# A nanobody against a Stomatobaculum transposon-transfer assisting protein

Let us begin with a tyrosine, the only aromatic residue in a site otherwise made of leucines, a methionine, an alanine and a scattering of polar and charged side chains. It belonged to our target, a transposon-transfer assisting family protein from Stomatobaculum.

Target sequence: MVFTKDEKTLLILYGEKNRSGTLKNLFLMRGQLQTDEKALSALTDAVIRKLGGMTDAEFDGLNLLDAVRSSNAGT

Starting nanobody: QLQLVESGGGLVQAGGSMRLSCAASGTIGYYVVGWHRQAPGKQRELVARIVLTATDYDDSVKGRFTISRDNTKNTVYLQMNSLKVEDTAVYYCAARRLPSGGGGEAAYAYWGQGTQVTVSS

Folding the sequences together gives this model.
């Protein structure tokens, strides 16, 4: 699964320890956007779709949340 | 408290170009930043918005206006080309934080003082 730079930034800003928590944060943020925020809505929807298409193990392998959360046990 | 200061407005002939600047008092890289305008007797309307590298434009300015950001200068720009008399307005820069998600506080909106753009025929 390939994420663009902007998509990685959203994962860092809204990420949690696991895939379902990250999806929950992104869904909550998505629901706060106004209807004219088309670019951010499309970007967020793309990240949600990519996360929905991966397994929990694939998500854990990204290591984005360990770096962000100062947890580094996997390295 | 984030402060925004617009500059670059003035008088320009129809068909001309102008670049507005919105200087921020602090780091704006993760803010949603928009240019809005208010013509006499009209409500304020969004013209262009930038978040990360994603942009939105009002249909009336697509292909003529470009919003951009320089994070090293904490400045957002609006390049306006092919200006029309109907683009005459006070232009305002506004910013808000991305929503926190997961039950965080609502994003705040910060507004500049505005800069007048007048397009003469």
């Amino acid at each position: 699964m390939v994420f663009t730079k902007d998509e990685k930034t959203l994962l860092i800003l809204y990420g949690e320890k696991n895939r379902s928590g990250t999806l929950k944060n992104l869904f909550l943020m998505r629901g706060q956007l106004q209807t004219d925020e088309k670019a951010l809505s499309a970007l967020t929807d793309a990240v949600i779709r990519k996360l929905g298409g991966m397994t929990d193990a694939e998500f854990d392998g990204l290591n984005l949340l360990d770096a962000v959360r100062s947890s580094n046990a996997g390295t | 408290q984030l402060q925004l200061v617009e500059s670059g407005g003035g008088l320009v002939q129809a068909g001309g170009s102008m670049r507005l600047s919105c200087a921020a008092s602090g780091t704006i890289g993760y803010y949603v930043v928009g240019w809005h305008r208010q013509a006499p007797g009209k409500q304020r309307e969004l013209v262009a918005r930038i978040v990360l590298t994603a942009t939105d434009y009002d249909d009336s300015v697509k292909g003529r206006f470009t919003i951009s950001r320089d994070n090293t200068k904490n400045t957002v720009y609006l390049q306006m080309n092919s200006l029309k008399v109907e683009d005459t307005a006070v232009y305002y820069c506004a910013a808000r934080r991305l929503p926190s998600g997961g039950g965080g506080e609502a994003a705040y909106a910060y507004w500049g003082q505005g800069t007048q753009v007048t397009v003469s025929s």

Every structure and verdict here came from computed predictions of the interface, and no affinity was measured. A script chose the replacements, and each variant was built on the running best and compared with it. Residues are numbered sequentially along each chain, not by an antibody scheme.

## 1. Positions 53 and 56

The first variant put leucine in place of Thr53 and methionine in place of Asp56, both in the binder's CDR2 loop, and it ranked far worse. Thr53 had hydrogen-bonded to target Asp6 through both backbone and side chain, while Asp56 had bonded to the backbone of target Ala39. Hydrophobic side chains were probably poor substitutes for these polar ones, though no reliable pose emerged to show it.

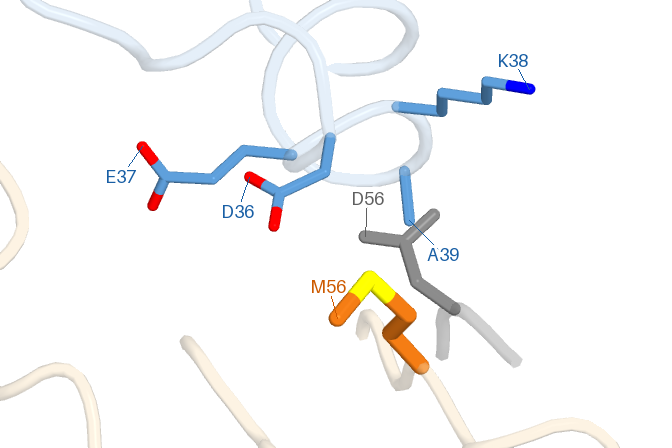
Methionine (orange) in place of binder Asp56 (gray), with target Asp36, Glu37, Lys38 and Ala39 in blue. Here and below, any dashes link polar atoms that lie close in one sampled model; only those that persist from model to model count as bonds in the text.

## 2. Positions 96 and 98

In CDR3, leucine in place of Arg96 and tyrosine in place of Leu98 were strongly disfavored by the calculation. Arg96 had formed a salt bridge with target Glu37, and Leu98 had rested against target Leu40. The nanobody could no longer be placed with confidence, perhaps because of the lost charge, the bulkier ring, or both.

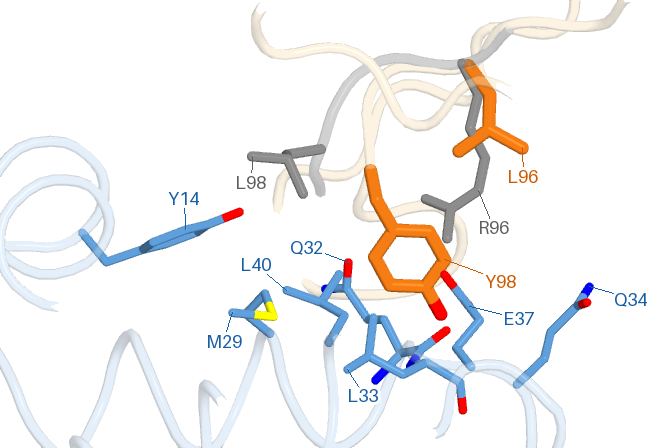
Leucine in place of Arg96 and tyrosine in place of Leu98, overlaid on the earlier pose near target Tyr14, Glu37 and Leu40.

## 3. Positions 56 and 96

With tyrosine in place of Asp56 and glutamate in place of Arg96, the modelled interface deteriorated sharply. The old residues had supplied the hydrogen bond to target Ala39 and the salt bridge to target Glu37. The new pose was uncertain, but a glutamate facing another glutamate would be expected to repel it.

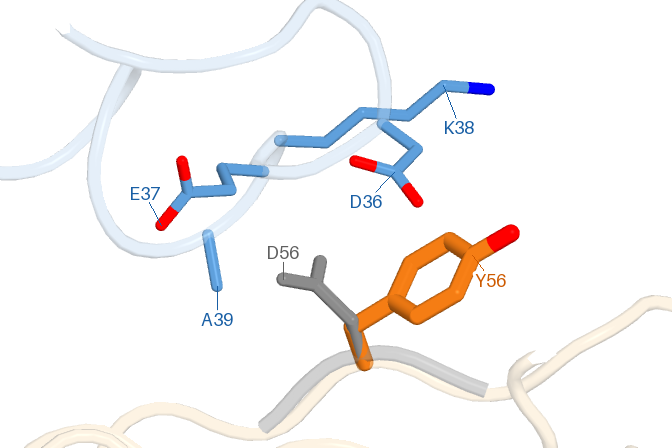
Tyrosine in place of Asp56, overlaid on the earlier pose beside target Asp36 through Ala39.

## 4. Positions 56 and 101

Phenylalanine in place of Asp56, together with aspartate in place of Gly101, ranked much worse. A phenyl ring could not reproduce the aspartate's bond to the target backbone. Gly101, in CDR3, had only brushed target Tyr14, Asn25 and Met29, where a charge may have been unwelcome. No dependable pose was available to check either idea.

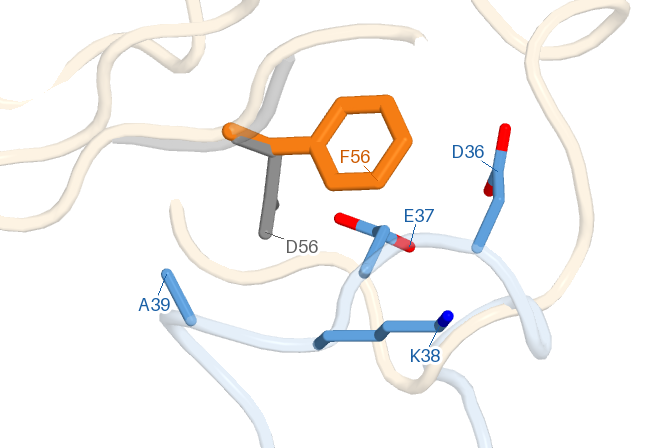
Phenylalanine in place of Asp56, superimposed on the earlier pose with target Asp36 through Ala39.

## 5. Positions 52, 53 and 100

Next came lysine in place of Leu52, alanine in place of Thr53 and valine in place of Ser100, a combination the calculation heavily disfavored. Leu52 had lain against target Asp6, Thr9 and Leu10, and Thr53 had bonded to that same aspartate, whereas Ser100 had merely grazed target Tyr14 and Gln32. Losing the leucine's packing and the threonine's hydroxyl plausibly explained why no clear pose formed.

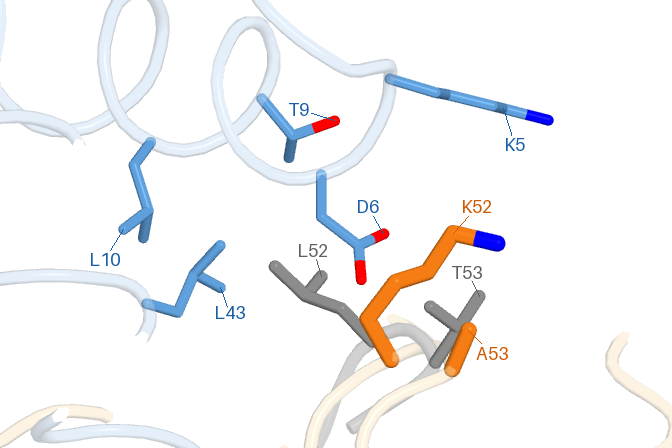
Lysine in place of Leu52 and alanine in place of Thr53, overlaid on the earlier pose near target Asp6, Thr9 and Leu10.

## 6. Positions 105, 106 and 107

With proline in place of Glu105 and glycine in place of both Ala106 and Ala107, the modelled interface improved. None of these CDR3 residues had held a steady contact. Afterwards, Pro105 just reached target Gln32, Gly106 just reached target Gln34, and Gly107 still had no partner. Elsewhere, binder Pro99 gained packing against target Tyr14, so the benefit may have come indirectly, through loop shape. All three replacements were carried forward.

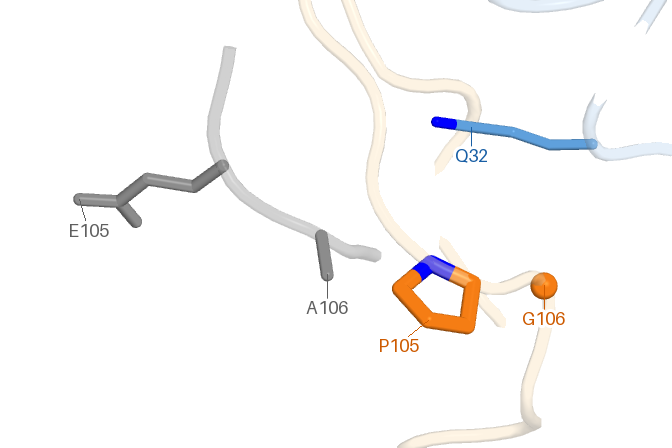
Proline in place of Glu105 and glycine in place of Ala106 near target Gln32, with the old binder overlaid on the new pose.

## 7. Positions 53, 103 and 104

Glycine in place of Thr53, with serine in place of both Gly103 and Gly104, ranked far worse. Position 53 lost its packing and both hydrogen bonds to target Asp6. In CDR3, the backbone of Ser103 bonded to target Gln32, which Ser104 grazed, and Pro99 shifted its packing from target Tyr14 to Met29. The new contacts apparently did not make up for the losses.

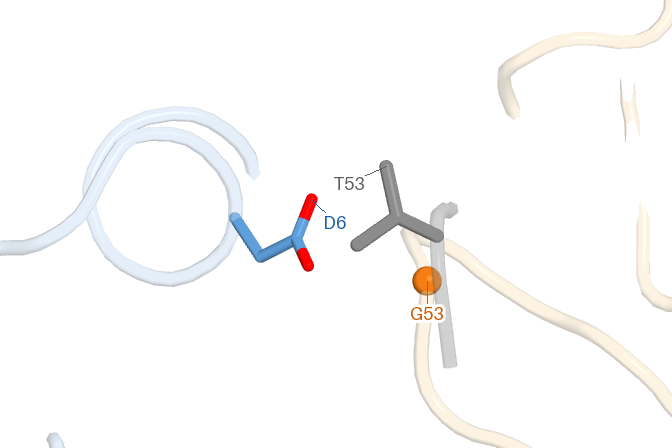
Glycine in place of Thr53 beside target Asp6.

## 8. Positions 54 and 106

Glycine in place of Ala54 and alanine in place of Gly106 were favored by the calculation. Position 54 stayed at the fringe of target Asp6 and Ala39, and position 106 gave up its faint contact with target Gln34. These local contacts explained little, although binder Leu98 regained packing against target Leu40, which may have helped. This variant became the running best.

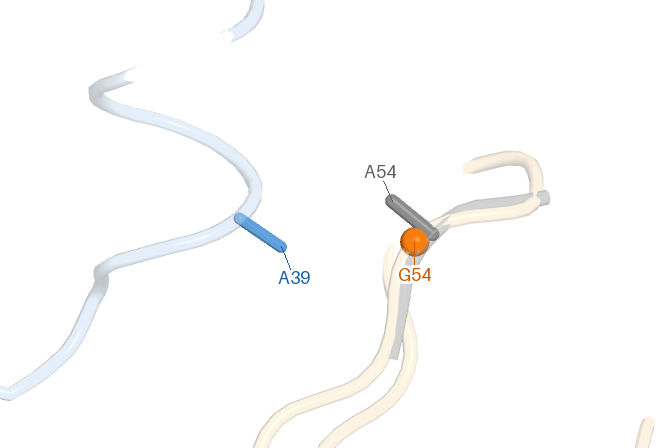
Glycine in place of Ala54 beside target Ala39.

## 9. Positions 99 and 100

A variant with glycine in place of both Pro99 and Ser100 ranked better. In the running best, both residues had made only glancing contact with target Tyr14. Gly99 now hydrogen-bonded to that tyrosine through its backbone, while Gly100 had no steady partner. A more flexible CDR3 may have presented its backbone more easily. Both glycines were kept.

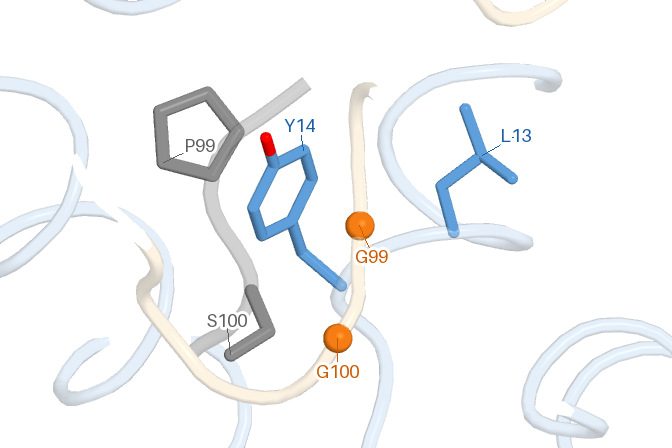
Glycine in place of Pro99 and Ser100 near target Leu13 and Tyr14, with the old binder overlaid on the new pose.

## 10. Positions 53 and 56

Glycine in place of Thr53 and serine in place of Asp56 made the modelled interface deteriorate severely. Thr53 had still been bonded to target Asp6, and Asp56 had by now been lying against target Glu37 and bonding to the backbone of target Lys38 and Ala39. The variant had no trustworthy pose. Glycine offered no hydroxyl, and serine, though polar, may have lacked the reach and charge to replace a carboxylate.

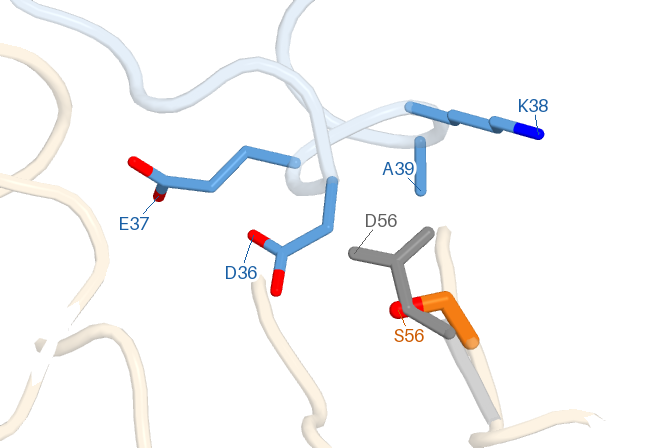
Serine in place of Asp56, overlaid on the earlier pose beside target Asp36 through Ala39.

## 11. Positions 54 and 99

Alanine in place of Gly54 and proline in place of Gly99, both starting residues, ranked far worse than the running best. Pro99 only skimmed target Leu13 and Tyr14, without the glycine's hydrogen bond. Packing actually grew elsewhere, as binder Ala54 and Asp56 met target Ala39 and binder Leu52 met target Leu10. The bond, or the glycines' flexibility, seemed to matter more than that packing.

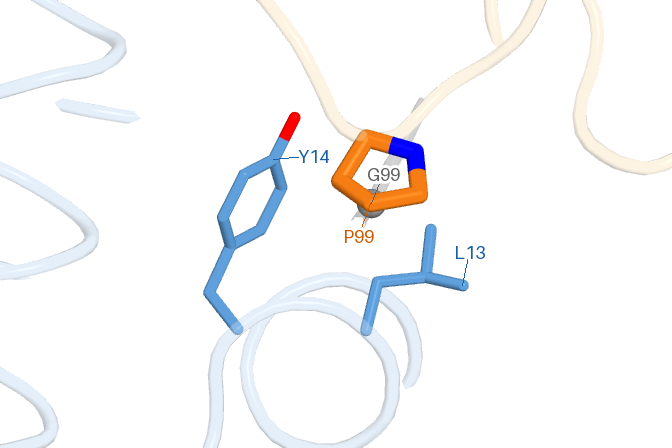
Proline in place of Gly99 beside target Leu13 and Tyr14.

## 12. Positions 30 and 98

Aspartate in place of Tyr30, in CDR1, and isoleucine in place of Leu98 were strongly disfavored. Tyr30 had covered target Thr9 and Leu13, whereas the aspartate made no lasting contact. Leu98 had nestled among target Leu13, Tyr14 and Leu40; isoleucine packed only against Leu13, though its backbone bonded to Tyr14. Poorer coverage of this hydrophobic patch was the likely cost.

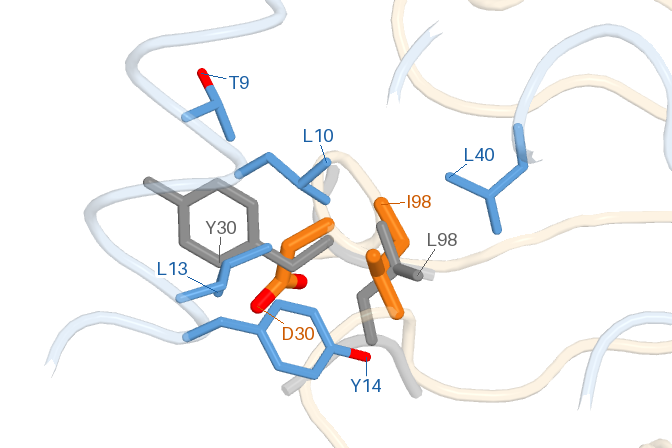
Aspartate in place of Tyr30 and isoleucine in place of Leu98, with target Thr9, Leu13, Tyr14 and Leu40.

## 13. Positions 49 and 52

With asparagine in place of Arg49 and threonine in place of Leu52, the design ranked much worse. Arg49, in CDR2, had held target Asp36 by a salt bridge and a hydrogen bond to its backbone, and had leaned on target Glu37. Leu52 had packed against target Asp6 and Thr9. The shorter, neutral replacements probably could not do the same work, and the pose was left unresolved.

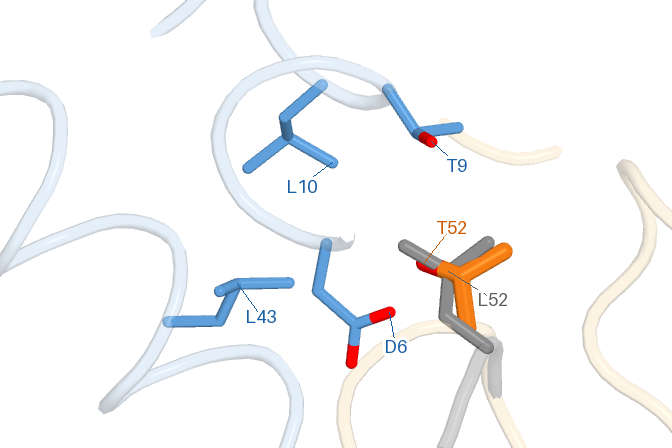
Threonine in place of Leu52, superimposed on the earlier pose near target Asp6, Thr9, Leu10 and Leu43.

## 14. Positions 55 and 96

When glycine stood in place of Thr55 and asparagine in place of Arg96, the modelled interface deteriorated greatly. No convincing pose remained. Since Thr55 had scarcely touched target Ala39, the lost salt bridge to target Glu37 was the more obvious suspect, but the glycine might also have loosened CDR2.

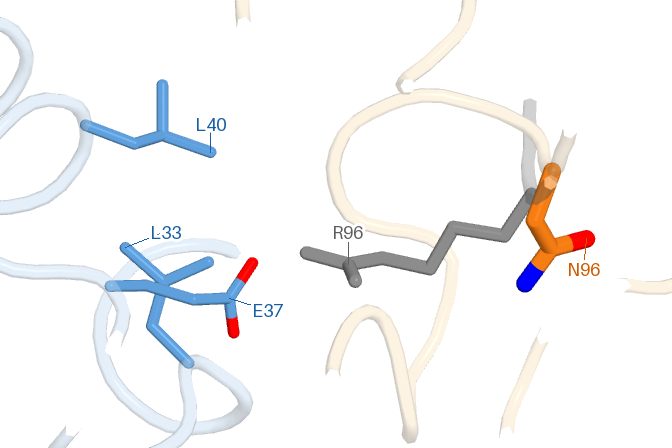
Asparagine in place of Arg96, with target Leu33, Glu37 and Leu40.

## 15. Positions 56, 96 and 99

Lysine in place of Asp56, asparagine in place of Arg96 and tyrosine in place of Gly99 were heavily disfavored by the calculation. The first two positions had engaged target Glu37 through Ala39, and the third had bonded to target Tyr14. A reversed charge, a missing salt bridge or added bulk could each have left the pose as uncertain as it was.

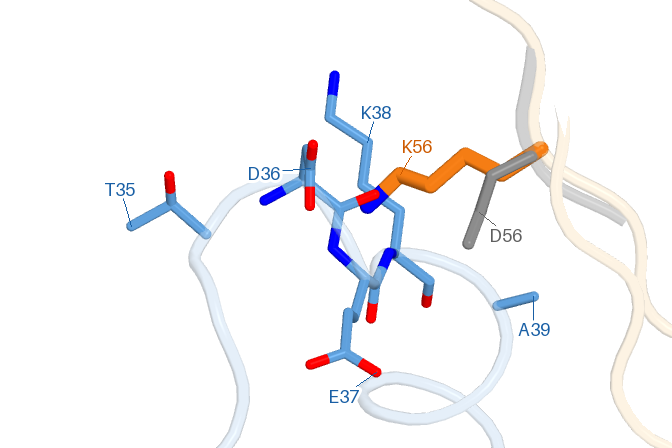
Lysine in place of Asp56, overlaid on the earlier pose beside target Thr35 through Ala39.

## 16. Positions 98, 102 and 105

Tryptophan in place of Leu98, tyrosine in place of Gly102 and serine in place of Pro105 together ranked far worse. Leu98 had fitted among target Leu13, Tyr14 and Leu40, Gly102 had skirted target Tyr14, Asn25, Leu28, Met29 and Gln32, and Pro105 had lacked a steady contact. Two large rings may have crowded CDR3 off the surface, but no reliable pose confirmed this.

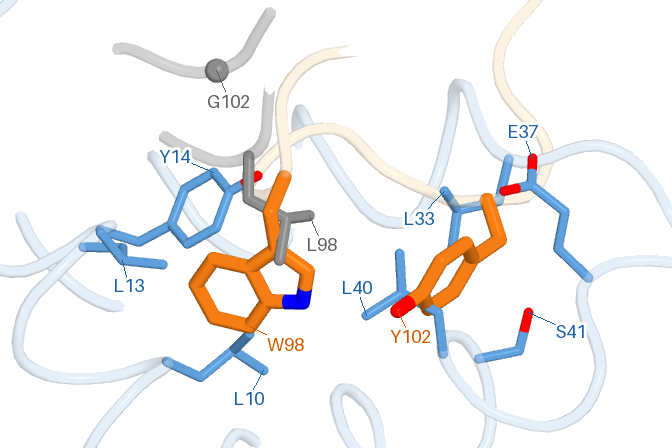
Tryptophan in place of Leu98 and tyrosine in place of Gly102, overlaid on the earlier pose near target Leu13, Tyr14 and Leu40.

## 17. Positions 103 and 105

Glutamate in place of Gly103 and leucine in place of Pro105 left the ranking essentially unchanged. Position 103 lost its light contact with target Met29 and Gln32, while Leu105 settled against that glutamine. The effects may have cancelled, or both may have been small. The running best was retained.

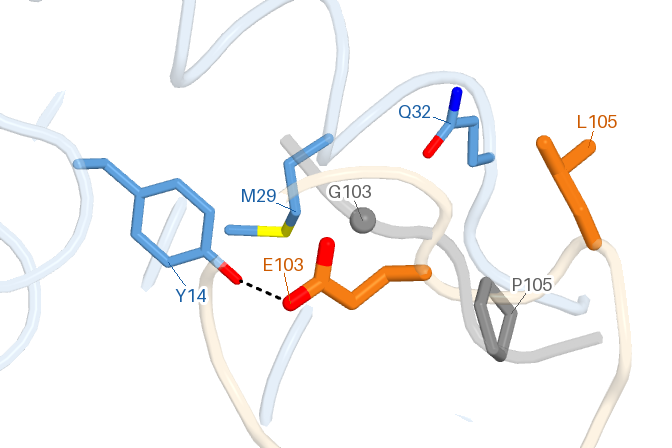
Glutamate in place of Gly103 and leucine in place of Pro105 near target Tyr14, Met29 and Gln32, with the old binder overlaid on the new pose.

## The overall best and what the predictions favored

The overall best was variant 9: QLQLVESGGGLVQAGGSMRLSCAASGTIGYYVVGWHRQAPGKQRELVARIVLTGTDYDDSVKGRFTISRDNTKNTVYLQMNSLKVEDTAVYYCAARRLGGGGGGPAGYAYWGQGTQVTVSS

It ranked far better than the start, and its interface was predicted with confidence. It carried glycine in place of Ala54, Pro99, Ser100 and Ala107, and proline in place of Glu105; position 106 had returned to alanine.

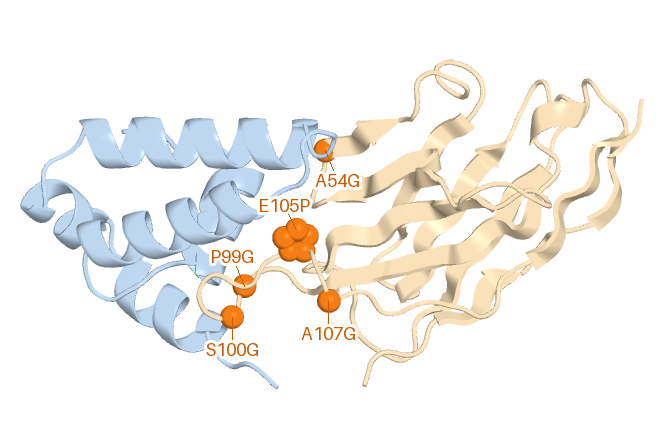
The final complex, with the target pale blue, the binder pale orange and the side chains that differ from the start as orange spheres.

So what did this target want from a binder? Replacements always came in groups, so each position's role remained an inference. At the target's acidic loop, the predictions favored arginines at binder positions 49 and 96, paired with target Asp36 and Glu37, and an aspartate at 56 to bond with the backbone of target Lys38 and Ala39. At target Asp6, they favored the small hydroxyl-bearing side chain of binder Thr53.

Over the target's helices, they favored a close hydrophobic fit: binder Tyr30 on target Thr9 and Leu13, binder Val51 on target Leu40, binder Leu52 on target Asp6 and Thr9, and binder Leu98 among target Leu13, Tyr14 and Leu40. Variants that removed those charges and polar groups, made position 30 or 52 more polar, or reshaped Leu98 all ranked far worse, and such changes looked best avoided.

The predicted gains came from keeping those side chains and adjusting the loops around them, mostly with glycine, including a Gly99 whose backbone reached the tyrosine with which we began.